Researcher: The target is the AraC effector-binding domain-containing protein from Rhodococcus.

Target sequence: MSVEFVDLEETWVAGLPVRSPKRALGSLYDTNLERAWSGILNQDIGEPLGSIYTDYVPAIGSYSTQIVGYRTAAGNVRDGHVVARIPAGTYAKFSAVGNFPRVLTTIWKDISHAEENRSFRRAYTGEFEVYPHAYKIEMFVPVDTSGSR

Starting minibinder: MPPPRRRRFFVVLFPNGNAMIVPADLVDAYFESGVISPEAKAVYEIEVTDEDDIGAVVREALRRWLARQ

Predicted structure:
Amino acid sequence: MSVEFVDLEETWVAGLPVRSPKRALGSLYDTNLERAWSGILNQDIGEPLGSIYTDYVPAIGSYSTQIVGYRTAAGNVRDGHVVARIPAGTYAKFSAVGNFPRVLTTIWKDISHAEENRSFRRAYTGEFEVYPHAYKIEMFVPVDTSGSR
Amino acid sequence: MPPPRRRRFFVVLFPNGNAMIVPADLVDAYFESGVISPEAKAVYEIEVTDEDDIGAVVREALRRWLARQ
């Protein structure tokens, strides 16, 4: 299986945090995630939507905090919002087309499959997720390039 | 014309140099609930206005922390 690699610049996302989002664990039902997105969408923020996954527990690679919100310079953060930063670097790009929320669980399954097949090694510095339109998701997964051993 | 608001944040630094920037009045609740994990390596309080470049402040904090590693 071939994985597409891209280089990203430093990325900032502001918004609301969700610890251990269930959709990254394969669940279709995630009330906390739905509430967080509703909180962002109700504010009619004029910036592109996006999210970052960060703050992983080292022993449980799927156990993270997701910031759901909008891309911004850190200085344009709305009241009560958290900002996450991911570094510039090499990322594995995944995409999926489909209806929300199912498409979210599909893309995470694809990422897990590619990792299980050893198509790349995750760095866990933070993942960046964007929504080019209503039926598409793109996910950028940081690559560990330090090699073996 | 109202003066620029002063806002307090904590810059939470993690292993691998990633960062989360959290409103100061929420940081304790987020540690207690696990939204911010115990893996945080450093926590810096900052106070900024809308005229400040928060990204520049955070990048400088990261640079200093990484230089010690």

Modeller: All structures and binding outcomes here are computed predictions, not measurements.

Researcher: What does N16S do to the binder?

Modeller: Predicted binding is stronger, so this mutant becomes the reference. The loop asparagine rests against target T125, whereas serine only grazes Y124 and T125. Binder R7 gains packing with target V77 and binder I54 loses target G75, leaving no clear cause for the gain.

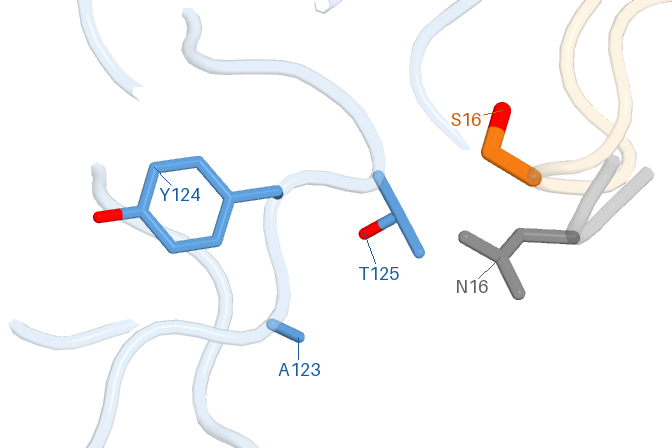
N16S, with the old side chain gray, the new one orange, and target A123, Y124 and T125 blue. Dashes in these pictures mark polar contacts in a single prediction; the description keeps to bonds found in a majority of the models.

Researcher: And D50L, in another loop?

Modeller: It is inferior by the score. Aspartate lies against target G75, but leucine finds no lasting partner. This loop may suit a small polar residue better than a greasy one.

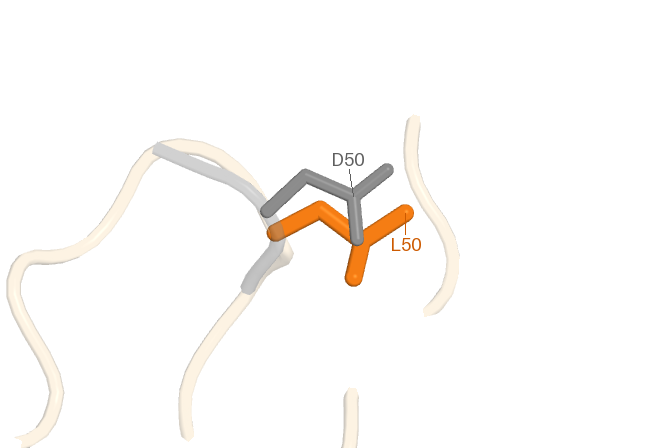
D50L, with the old binder overlaid on the new pose and no target residue near enough to draw.

Researcher: How does R7W fare in the first strand?

Modeller: Predicted binding is far weaker. Arginine lies against target V77 and hydrogen-bonds to its backbone, while tryptophan bonds to target D79 instead. A flexible, positive side chain probably fits this loop's carbonyls and nearby acid better than a rigid ring.

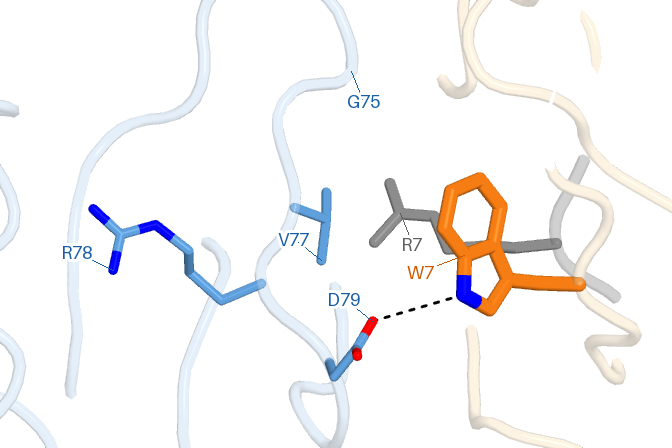
R7W beside target G75, V77, R78 and D79.

Researcher: What about F14H, on the same strand?

Modeller: That mutant is a poorer predicted binder. Histidine keeps the contact with target D55 and adds a hydrogen bond to the Y56 backbone, but binder N18 loses its bond to the target R85 backbone. The new polar contact apparently cannot repay such shifts or the loss of a hydrophobic ring.

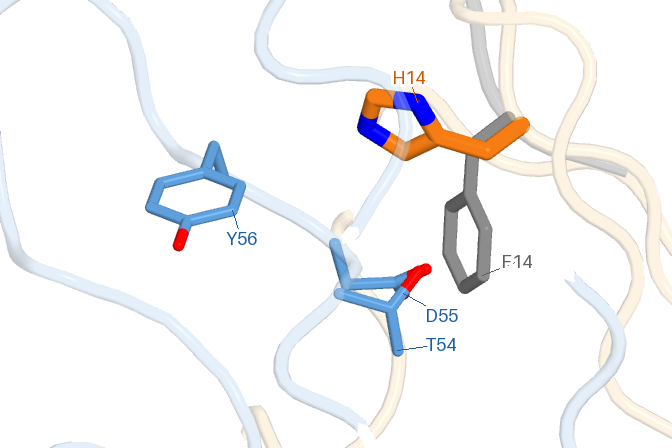
F14H with target T54, D55 and Y56.

Researcher: What happens with D52Y?

Modeller: Predicted binding weakens. The loop aspartate brushes target A74, while tyrosine makes no persistent contact. Binder R5 also loses its salt bridge to target D79, so the cost may be indirect.

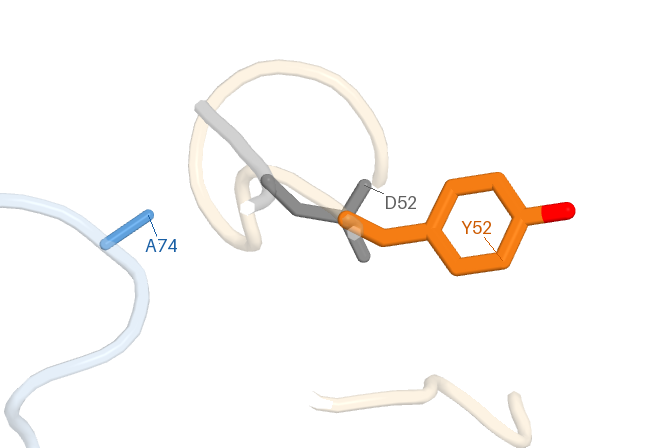
D52Y near target A74.

Researcher: And P23N, in the second strand?

Modeller: It is far inferior by the score. Proline nestles against target G80, H81 and V82, whereas asparagine merely skims R78 through H81. The ring likely supplies both a compact nonpolar surface and a restrained backbone.

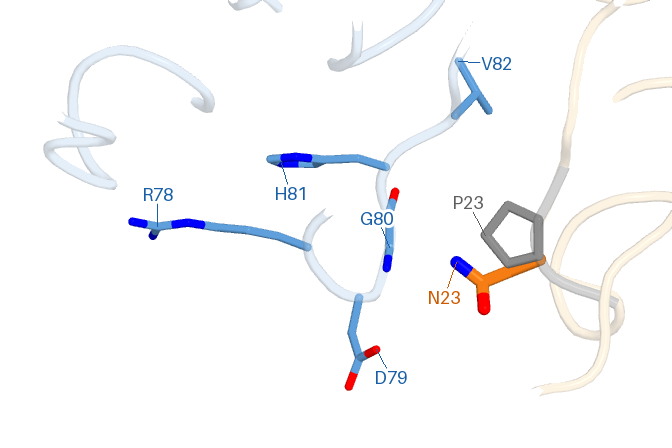
P23N alongside target R78 through V82.

Researcher: What does V58F do in the second helix?

Modeller: Predicted binding is essentially unchanged, and the reference keeps valine. Both side chains meet target W12, and phenylalanine also reaches R85. There seems to be room for extra bulk but little reward.

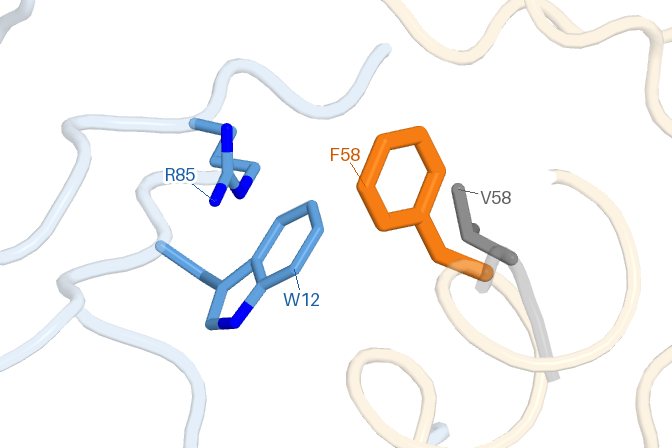
V58F with target W12 and R85.

Researcher: How about S37H?

Modeller: This gives a poorer predicted binder. The loop serine hydrogen-bonds to target D55 through both backbone and side chain. Histidine keeps the backbone bond and leans on target D55 and V57, which apparently cannot replace a small hydroxyl paired with a carboxylate.

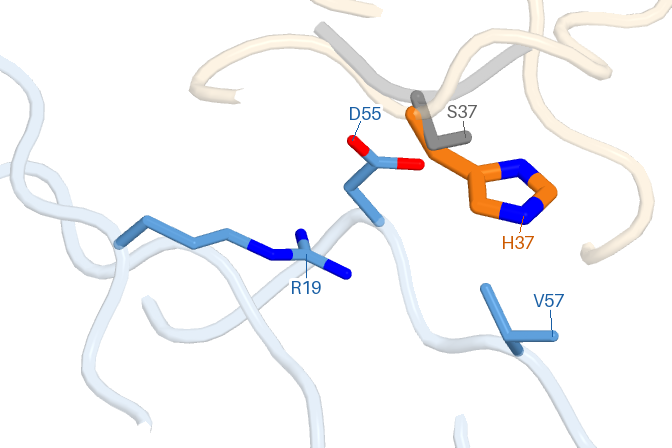
S37H among target R19, D55 and V57.

Researcher: And next door, I36F?

Modeller: By the score, it is inferior. Isoleucine hardly reaches target D55, while phenylalanine settles against T65. Binder M20, Y30 and E39 lose contact with target T65, V82 and P58 respectively, suggesting that the ring displaces other interface residues.

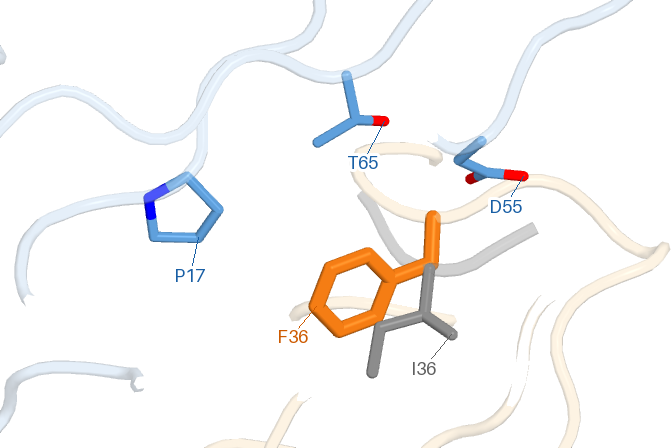
I36F with target P17, D55 and T65.

Researcher: What comes of V48L, in the third strand?

Modeller: It is a better predicted binder, making N16S/V48L the reference. Neither side chain holds a target contact. However, binder D50 now meets target N76, binder D52 forms a backbone hydrogen bond with target G75, and binder I54 regains G75. Leucine may adjust the binder's internal packing and so position this stretch.

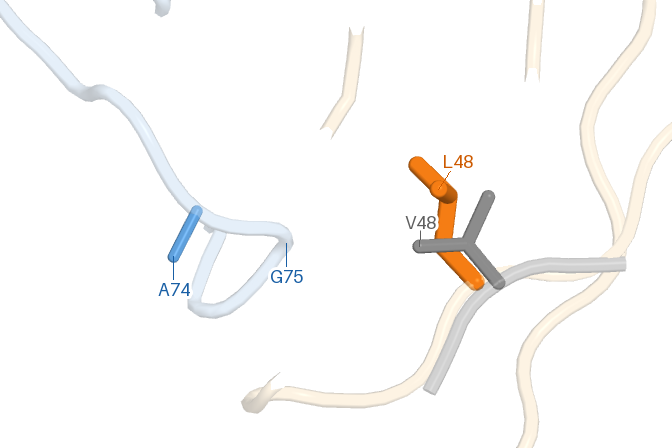
V48L with target A74 and G75.

Researcher: What about N18S, in the second strand?

Modeller: Predicted binding is weaker. Serine preserves hydrogen bonds to target T54 and the T125 backbone and picks up I86, but gives up the R85 backbone bond and the packing against R85 and T125. The longer amide seems better able to bridge these partners.

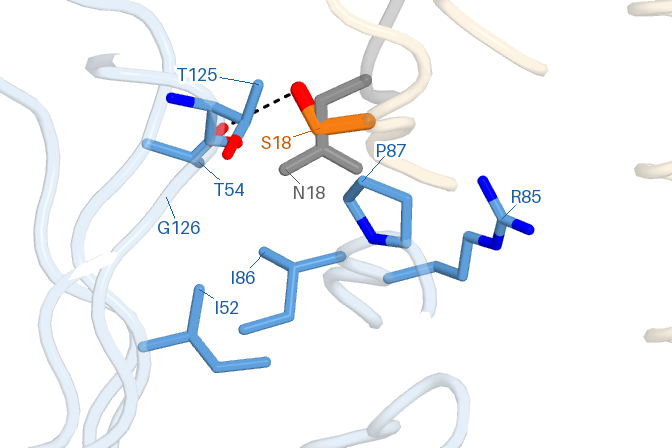
N18S amid target T54, R85, I86 and T125.

Researcher: And I54S, in the second helix?

Modeller: The mutant is a far poorer predicted binder. Isoleucine fits against target W12, A74 and G75, while serine only brushes G75. Binder I21 also loses target W12, so a small polar residue probably leaves this hydrophobic patch underfilled.

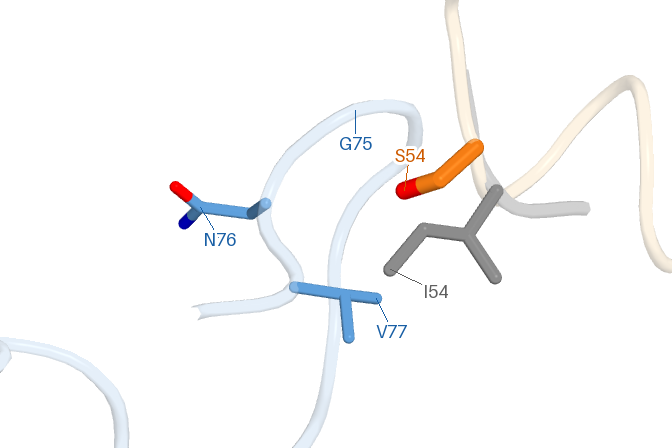
I54S, with the old binder overlaid on the new pose, near target G75, N76 and V77.

Researcher: How does Y44A compare?

Modeller: It is superior by the score, and the reference becomes N16S/V48L/Y44A. Neither residue at this third-strand position keeps contact with the target. Binder F14 gains target T54, binder N18 adds a hydrogen bond to target R85, and binder M20 trades target T65 for I67, though binder I21 loses target W12. The effect looks indirect, and the contacts do not reveal how it arises.

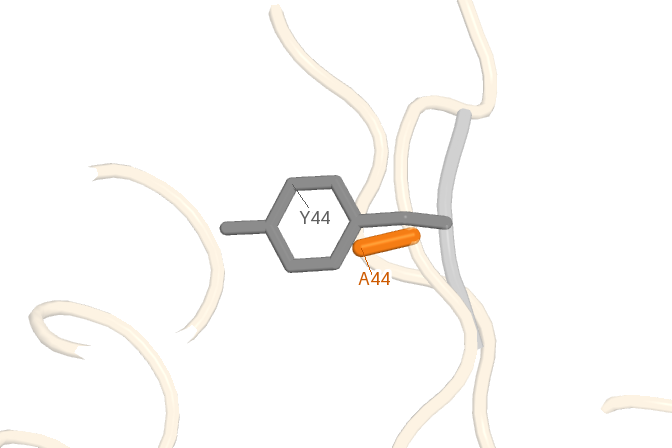
Y44A, with no target residue close enough to show.

Researcher: What does V35T change?

Modeller: By the score it is about level, so valine stays. Both loop residues touch target P17 and hydrogen-bond through their backbone to target T65. Their similar branched shape may be what matters.

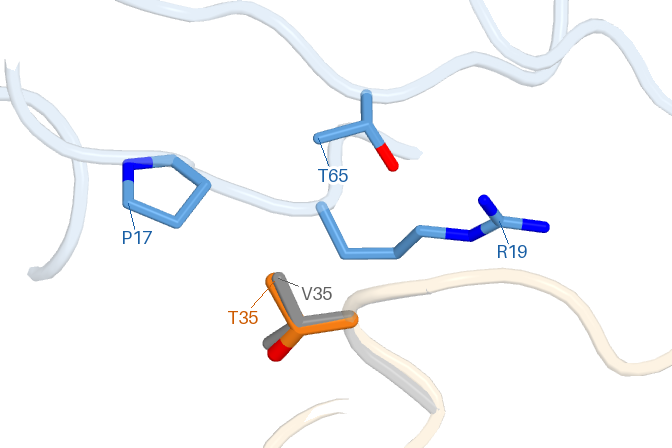
V35T beside target P17, R19 and T65.

Researcher: And L62P, in the second helix?

Modeller: Predicted binding is much weaker. Leucine only grazes target R85, and proline has no stable partner. Proline lacks the amide hydrogen a helix needs and may distort the binder. Consistent with that, contacts shift widely, and binder G17 and R7 lose hydrogen bonds to target R85 and G75 respectively.

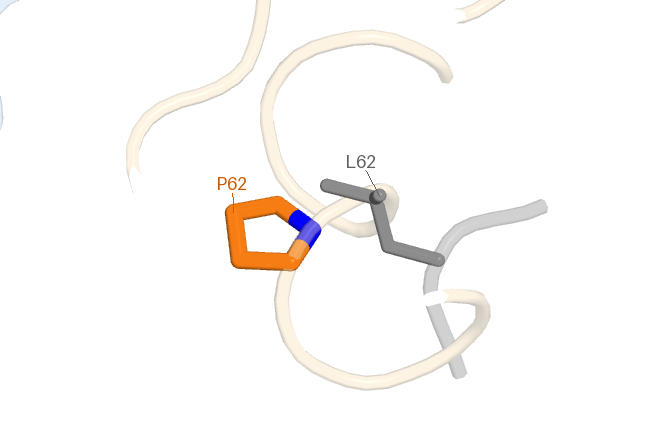
L62P, with the old binder overlaid on the new pose and no target residue within drawing range.

Researcher: What does D52Y do on the present reference?

Modeller: It is again inferior by the score. Here aspartate shares a backbone hydrogen bond with target G75, while tyrosine just skims A74 and G75. Binder I54 also loses its backbone bond and packing with target A73. In both backgrounds, aspartate may support a loop shape that tyrosine disturbs.

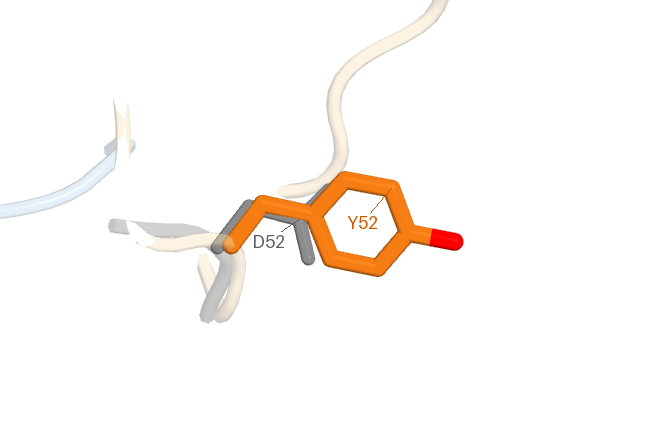
D52Y, with no target residue near enough to appear.

Researcher: Which design ranks highest overall?

Modeller: N16S/V48L/Y44A, a far better predicted binder than the start, with a confidently modelled interface.

Its sequence: MPPPRRRRFFVVLFPSGNAMIVPADLVDAYFESGVISPEAKAVAEIELTDEDDIGAVVREALRRWLARQ

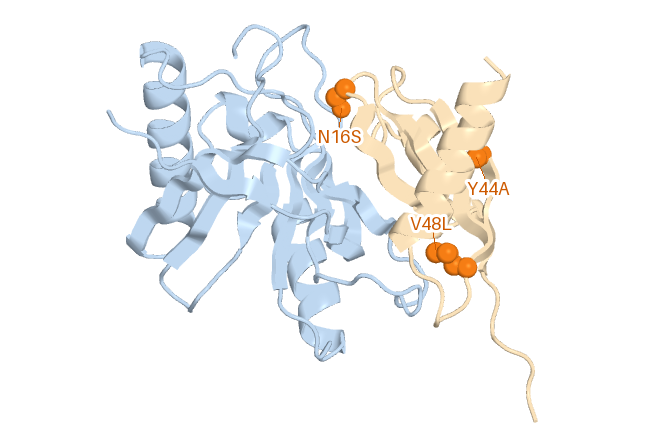
The final complex, with the target pale blue, the binder pale orange, and the N16S/V48L/Y44A side chains as orange spheres.

Researcher: What does this target want from a binder?

Modeller: The predictions favor a strand that pairs binder A19 and I21 with the backbone of target R85 and V83. Along it, they favor a bridging amide at binder 18 and proline at 23, with M20 supplying nonpolar contact. Hydrophobic residues at binder 54 and 58 cover target W12. Arginine at binder 7 and aspartates at 50 and 52 suit the target loop from G75 to D79, while phenylalanine at binder 14 and serine at 37 suit target D55.

They also favor serine at binder 16 and, away from direct contact, alanine at 44 and leucine at 48. They disfavor the aromatic replacements tried at binder 7, 36, 37 and 52, small polar residues at 23 and 54, and proline at helical position 62. An added contact is not enough when the edit costs existing hydrogen bonds or packing.